# Designing a minibinder against an ester cyclase

The target is an ester cyclase from unclassified Acidobacteriota, possibly a single domain of it.

Target: MSEANKRTIRFVREQAMRRGMLDKLDGLYTDDYVYHGIPMLGDLRGPTAFKELARGFIDAVSEFQETVEDQIAEGDKVATRISGRGKHTGTLMGAAPTGEVLKWSAIGITRFVNGRIAEEWVEFDGLSLLQLLGVVPHMT

Starting binder: MSKAFQYAMVLAILVPSNVDPADIVAVARRLARDLDDEEADELIRLLRQANRVNPGAGFGEVFEALIREVERNA

Predicted structure:
Amino acid sequence: MSEANKRTIRFVREQAMRRGMLDKLDGLYTDDYVYHGIPMLGDLRGPTAFKELARGFIDAVSEFQETVEDQIAEGDKVATRISGRGKHTGTLMGAAPTGEVLKWSAIGITRFVNGRIAEEWVEFDGLSLLQLLGVVPHMT
Amino acid sequence: MSKAFQYAMVLAILVPSNVDPADIVAVARRLARDLDDEEADELIRLLRQANRVNPGAGFGEVFEALIREVERNA
């Protein structure tokens, strides 16, 4: 169970979260899925809302790809650390395309029900992303 | 994902950060100029929701300044 759950998340992050591949998410999530990764704005509910969030980022970043760096599992939960990269080629977060390489990392906890993703908690360094995009001044 | 939602995320990232509040307000003003009336209304709604969900998160006077800037440019 925990090894299959780890493989599901690796598939999502490394294969499905790519331009033109988001339909590969279909069937991997529960209908009542909840995503807790939106800073301070409440949760996303249902796989459709999460897919549209992901599409917004992927469409703005050419060669969008993520790598699973670590996974730890206990019970029905998997903790996953990821890194990502791509090229800023579309408008994103109020920034016109810069052509720059974007890099990010995140840590998430995923809860499973019967092999499907039911709930996620994700933390990422949003300030660093905004600085790379030129939305805010770099702080020194 | 809507433009207003993206801009709400920008501001929601900045408010709890150590970025100077005056710079956060300047970002809000810039983002609001890029919104039509419906998008500005959506952004205001999202910011008020963020404040209700996170009353202790330091939105206080910075939050009120953000709302005023969005309303002024809408």

All complexes described here are models, and the binding outcomes drawn from them are predictions, not measurements.

## Trial 1

Problem: What follows from F5W and I13F in the binder's first helix?

Solution: Predicted affinity falls. W5 keeps target I38 and L41 and adds L44 and L53, while F13 trades target L127 and L130 for P39, M93 and F124. Binder Q6 loses its hydrogen bond to the target M93 backbone, so the larger rings may disturb the helix's seating.

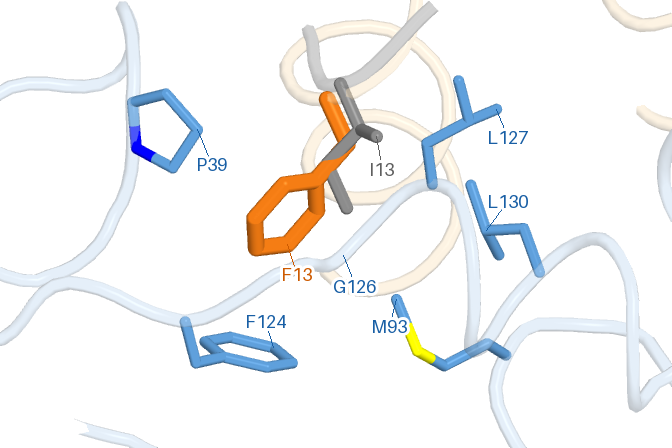
I13F near target P39, M93, F124 and L130, with the old side chain gray, the new one orange and target residues blue. Dashes in these pictures mark polar contacts in a single prediction; the text goes by what most predictions agree on, which may be fewer bonds.

## Trial 2

Problem: How does the binder respond to Q6P and A8D, both in helix 1?

Solution: The pair is predicted to be severely damaging, and no reliable complex emerges. Q6 hydrogen-bonded to the target M93 backbone, and A8 lay against target L41. Proline can disrupt a helix and aspartate puts charge beside a leucine, so either could be responsible.

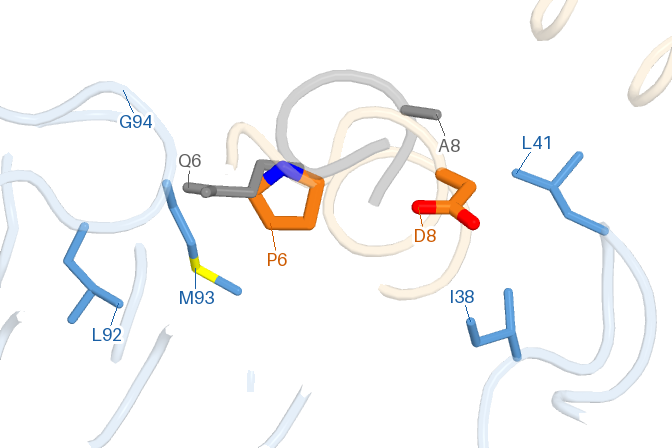
Q6P and A8D with target L41 and M93.

## Trial 3

Problem: What happens with V10W in helix 1 and V27R in helix 2?

Solution: Predicted affinity falls sharply, and the binder's placement becomes uncertain. V10 nestled against target M93 and L130, where tryptophan may not fit. V27 only grazed target V135 and V136, but arginine brings charge toward that nonpolar patch.

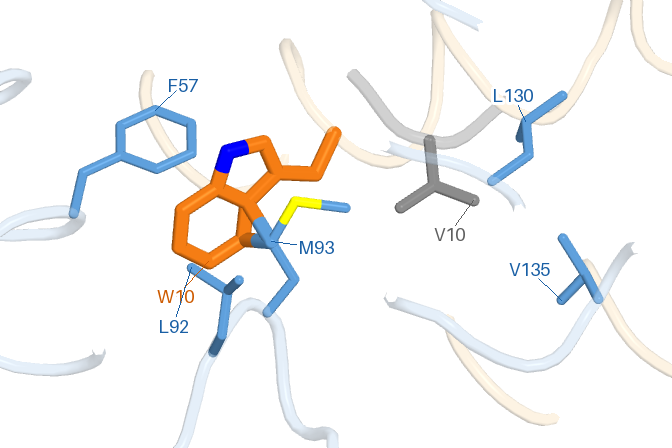
V10W with target M93, L130 and V135.

## Trial 4

Problem: What do A8M in helix 1 and V27F in helix 2 do?

Solution: They are predicted to be strongly deleterious, leaving no dependable pose. Both stay hydrophobic, so size is the likelier difficulty, either at position 8 against target L41 or at position 27 near target V135 and V136.

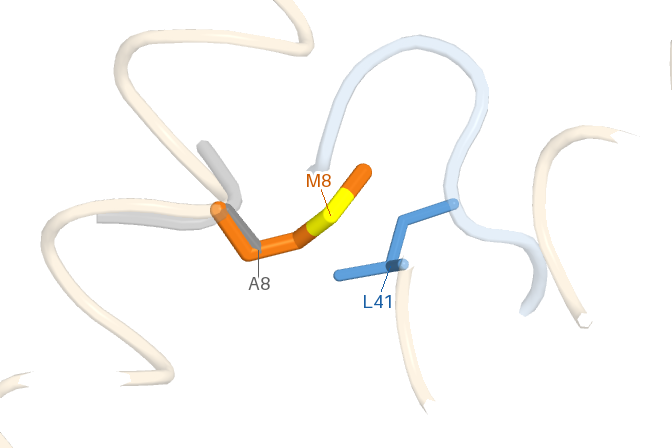
A8M beside target L41.

## Trial 5

Problem: How do A8L in helix 1 and R30E in helix 2 fare?

Solution: Predicted affinity drops steeply, with no credible docking. Leucine may crowd target L41, and glutamate cannot donate the hydrogen bond that R30 probably gives the target V135 backbone. Their effects cannot be separated.

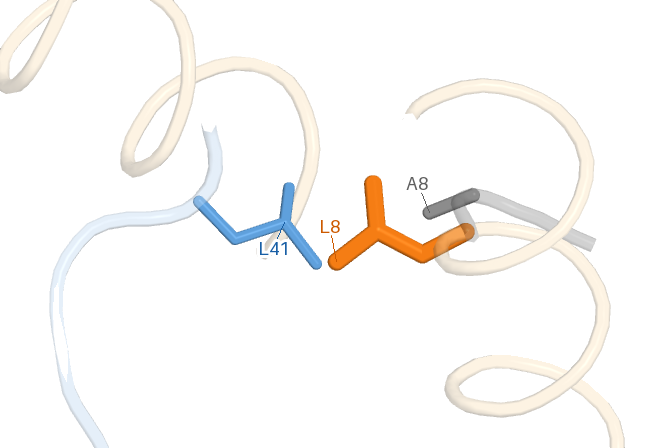
A8L beside target L41.

## Trial 6

Problem: What results from Q6F and A8V in helix 1?

Solution: The substitutions are predicted to be damaging. F6 exchanges the hydrogen bond to target M93 for packing against L53, G56 and F57. V8 still meets target L41, though its branched side chain suits a helix less well than alanine. The added nonpolar contact apparently does not compensate.

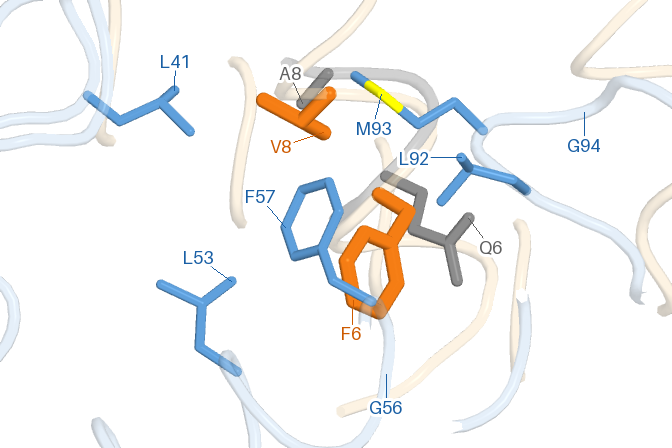
Q6F and A8V with target L41, L53, F57 and M93.

## Trial 7

Problem: What is the effect of two tryptophans in helix 1, M9W and I13W?

Solution: They are predicted to be tolerated, leaving the working design unchanged. W9 gives up target L41 but adds P39 and F57. W13 leaves target L127, keeps G126 and L130, and reaches P39, M93, F124 and L129. This hydrophobic surface seems to have room for large rings without rewarding them.

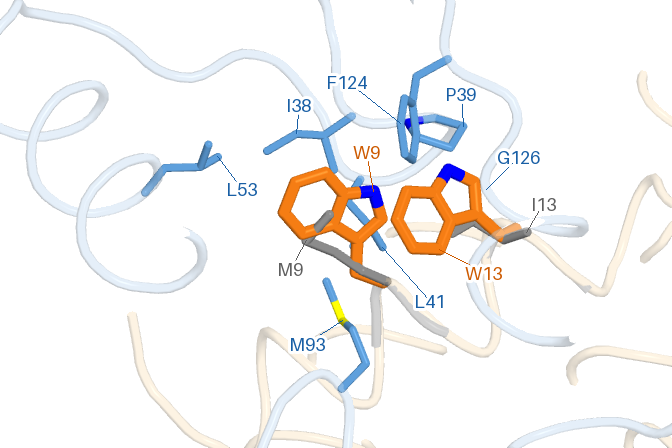
M9W and I13W among target I38, P39, L53, M93 and F124.

## Trial 8

Problem: What comes of V10A in helix 1 with R33G in helix 2?

Solution: A large fall in predicted affinity follows, and the pose is unresolved. Alanine offers less surface to target M93 and L130. R33 has no persistent target contact, but glycine could weaken its helix, so the loss may also involve the binder's fold.

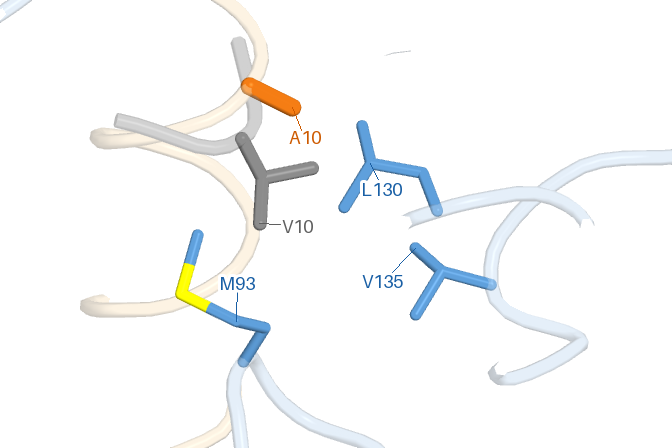
V10A, overlaid on the earlier design's pose, with target M93, L130 and V135.

## Trial 9

Problem: What do Q6Y in helix 1 and A50M in helix 3 bring?

Solution: The pair is predicted to be neutral. Y6 loses the hydrogen bond to target M93 and only skims that area, while M50 settles against target M40 and L41, which alanine hardly reached. A gain may offset a loss.

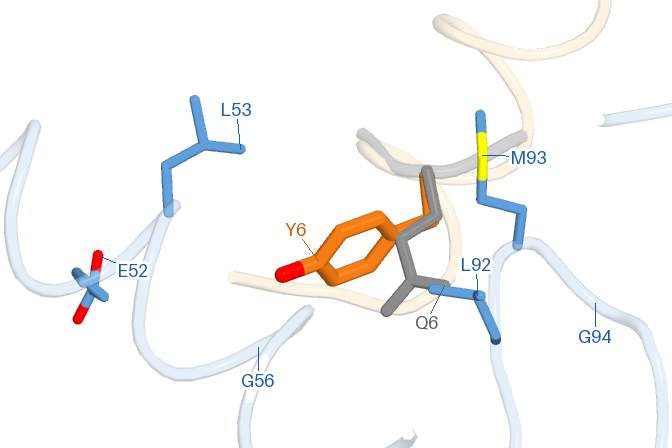
Q6Y near target E52, L53, G56 and M93.

## Trial 10

Problem: Do L31K in helix 2 and Q49M in helix 3 alter binding?

Solution: Predicted affinity holds about steady. Like the leucine, K31 merely brushes the target loop around G94, which may explain why charge is accepted. M49 rests more fully on target L41, without evident benefit.

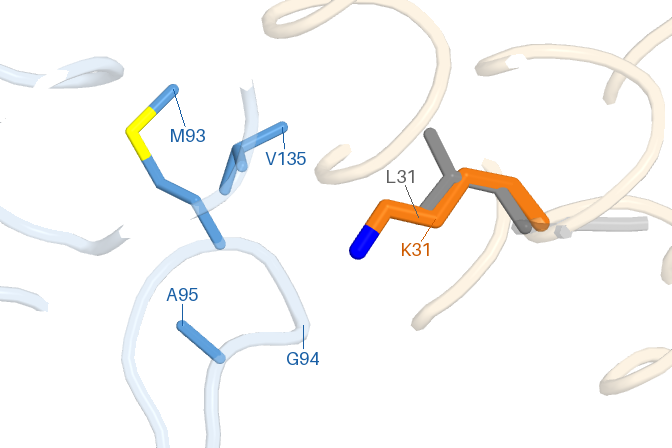
L31K near target M93, G94 and A95.

## Trial 11

Problem: How do A12S in helix 1 and R30V in helix 2 perform?

Solution: They are predicted to be deleterious. S12 stays against target L41 and forms a hydrogen bond to the P39 backbone, but V30 loses the one to target V135. That loss, or the cost of burying a hydroxyl, may outweigh the new bond.

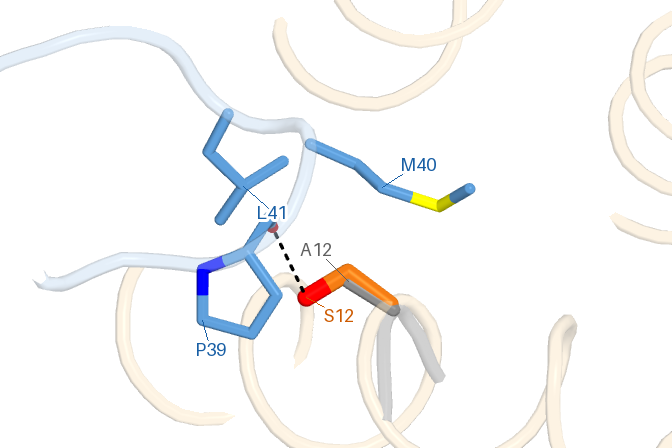
A12S with target P39, M40 and L41.

## Trial 12

Problem: What happens when L14Y in helix 1 joins N54H in a binder loop?

Solution: Predicted affinity declines. Y14 keeps target V136 but exchanges L130 for L127 and P137. H54 still touches target M40 but lacks asparagine's hydrogen bond to its backbone. Either loss could matter.

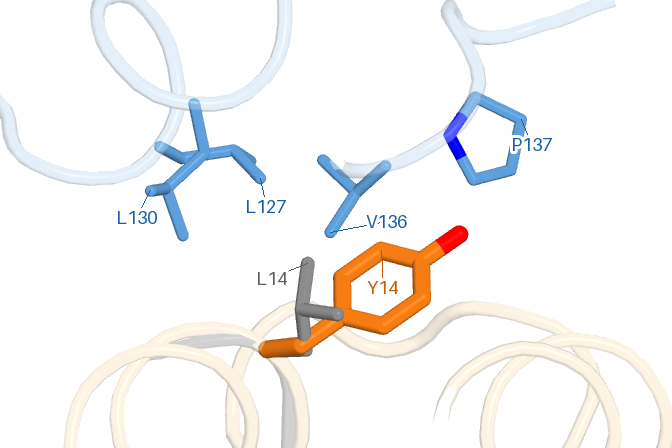
L14Y with target L127, L130, V136 and P137.

## Trial 13

Problem: What is the result of L31F in helix 2 and V53L in helix 3?

Solution: The pair is predicted to be advantageous and is carried into the working design. F31 only grazes target M93 and G94, and L53 comes just within reach of target M40, L41 and G42, so direct contacts explain little. Elsewhere, binder Q49 gains a hydrogen bond to the target L41 backbone and binder D23 meets target P137, suggesting a subtle repacking.

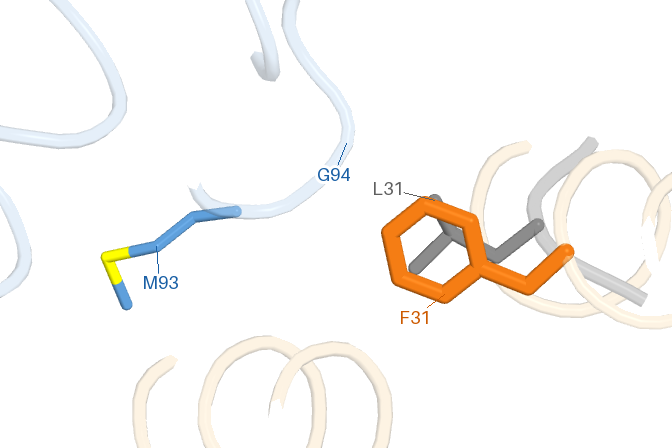
L31F near target M93 and G94.

## Trial 14

Problem: How does the working design take V19N in a loop and A50R in helix 3?

Solution: Predicted affinity falls greatly. Polar N19 largely withdraws from target L127. R50 lies against target M40, but binder N54 and F59 both lose that methionine, including N54's backbone hydrogen bond. Arginine may displace them, although V19N could contribute to the decline.

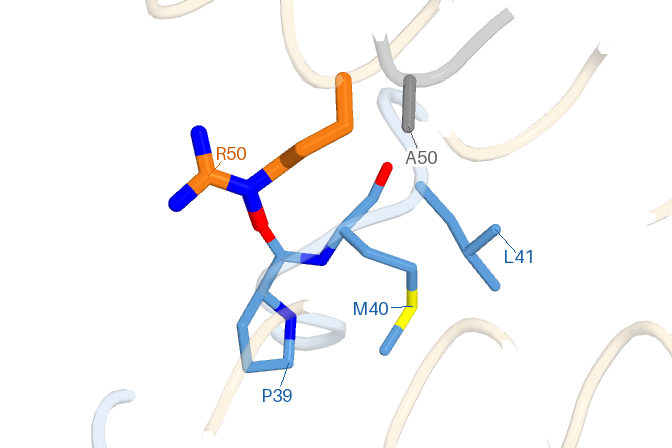
A50R with target P39, M40 and L41.

## Trial 15

Problem: What follows from F5V in helix 1 and N54V in a loop?

Solution: The substitutions are predicted to be highly damaging. V5 no longer reaches target I38 and L41. V54 touches target M40, but its side chain cannot hydrogen-bond to the backbone. The binder's hold on this target loop probably weakens at both sites.

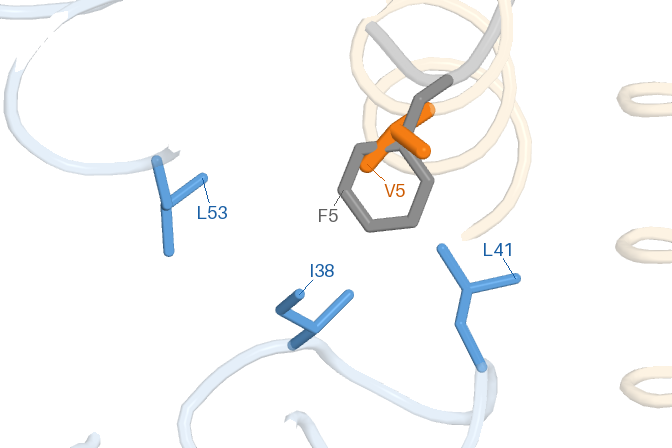
F5V with target I38, L41 and L53.

## Trial 16

Problem: What do P16E in helix 1 and A50V in helix 3 change?

Solution: They are predicted to be neutral and are not kept. E16 has only slight contact with target M40, where proline packed, while V50 fits against target M40 and L41. As in trial 9, a larger nonpolar residue at position 50 seems acceptable.

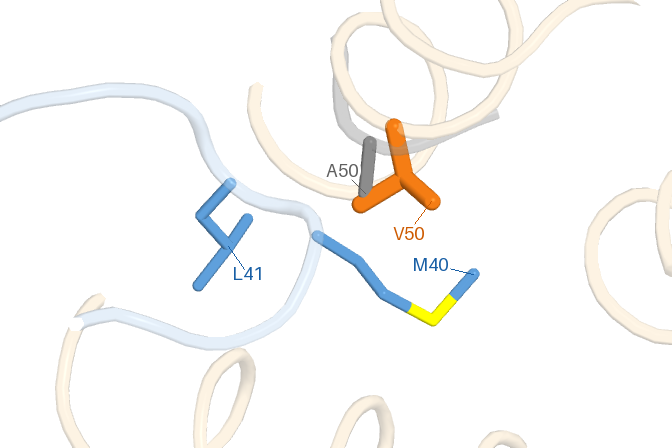
A50V with target M40 and L41.

## Trial 17

Problem: What is the effect of Q6Y with its helix 1 neighbor Y7F?

Solution: Predicted affinity plunges. The binder shifts, with Y6 hydrogen-bonding to the backbone of target M93 and A95, while F7 loses tyrosine's contact with target G94. Q6Y was tolerated in trial 9, which points toward Y7F, although both the partner substitution and the background differ.

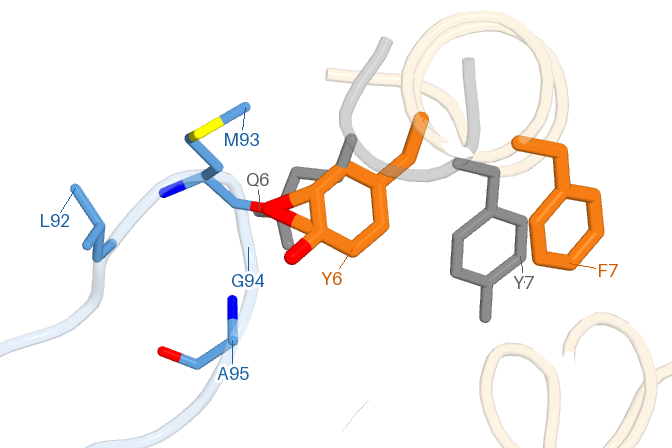
Q6Y and Y7F with target M93, G94 and A95, the old binder overlaid on the new pose.

## Trial 18

Problem: How does F5M in helix 1 combine with R30V in helix 2?

Solution: The combination is predicted to be very deleterious. M5 loses target I38 and scarcely reaches L41. V30 loses its contact with target V135, already slight in this working design. Together with trial 15, this suggests that position 5 benefits from its ring, though neither trial isolates it.

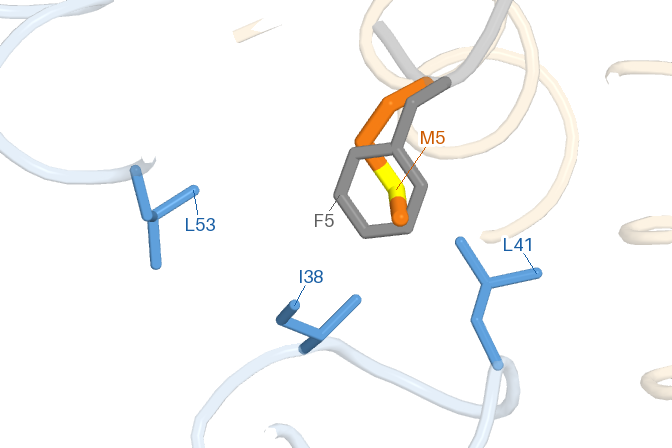
F5M with target I38, L41 and L53.

## Trial 19

Problem: What comes of P16R and S17N in helix 1?

Solution: Predicted affinity rises, and both enter the working design. R16 keeps the contact with target M40 and adds a salt bridge to target E123, which glutamate in trial 16 could not form. N17 packs against target L127, which serine only brushed, while binder V19 leaves it. The charge pairing is a plausible cause, but the credit belongs to both substitutions together.

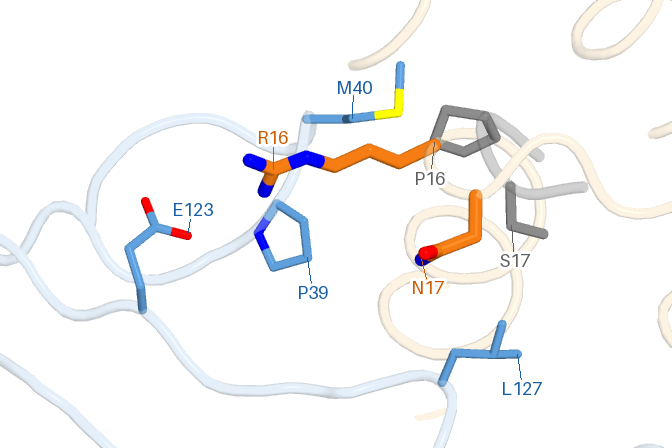
P16R and S17N with target M40, E123 and L127.

## What the target wants from a binder

The best design carries P16R, S17N, L31F and V53L. Its modeled interface is confident, and its predicted binding is far better than the starting binder's.

Final binder: MSKAFQYAMVLAILVRNNVDPADIVAVARRFARDLDDEEADELIRLLRQANRLNPGAGFGEVFEALIREVERNA

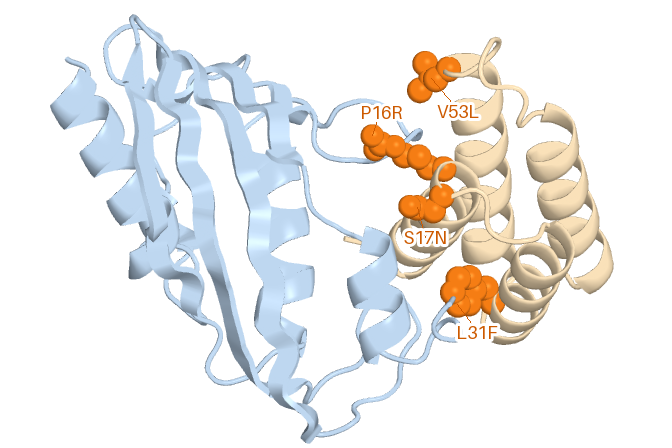
The final complex, with the target pale blue, the binder pale orange and the side chains that differ from the start as orange spheres.

The predictions favor a hydrophobic face on binder helix 1, with F5, A8, M9 and A12 against the target loop from I38 to L41, and V10, I13 and L14 toward target M93, L127, L130 and V136. Paired substitutions leave individual preferences tentative, but they point to phenylalanine at 5, a small residue at 8, a medium nonpolar one at 10 and tyrosine at 7, beside target G94. Positions 9 and 13 accept tryptophan together without gain.

Around this face, the predictions favor polar binder residues that meet the target backbone: Q6 at M93, R30 at V135, Q49 at L41 and N54 at M40. They also favor R16 opposite target E123, paired with N17, and F31 paired with L53 at the binder's margins.

They argue against proline at binder position 6, bulk or charge at 8, 27 and 10, arginine at 50, glycine at 33 and shrinking F5 or V10. Nonpolar growth at 50 appears tolerated, but extra contact alone does not ensure higher predicted affinity.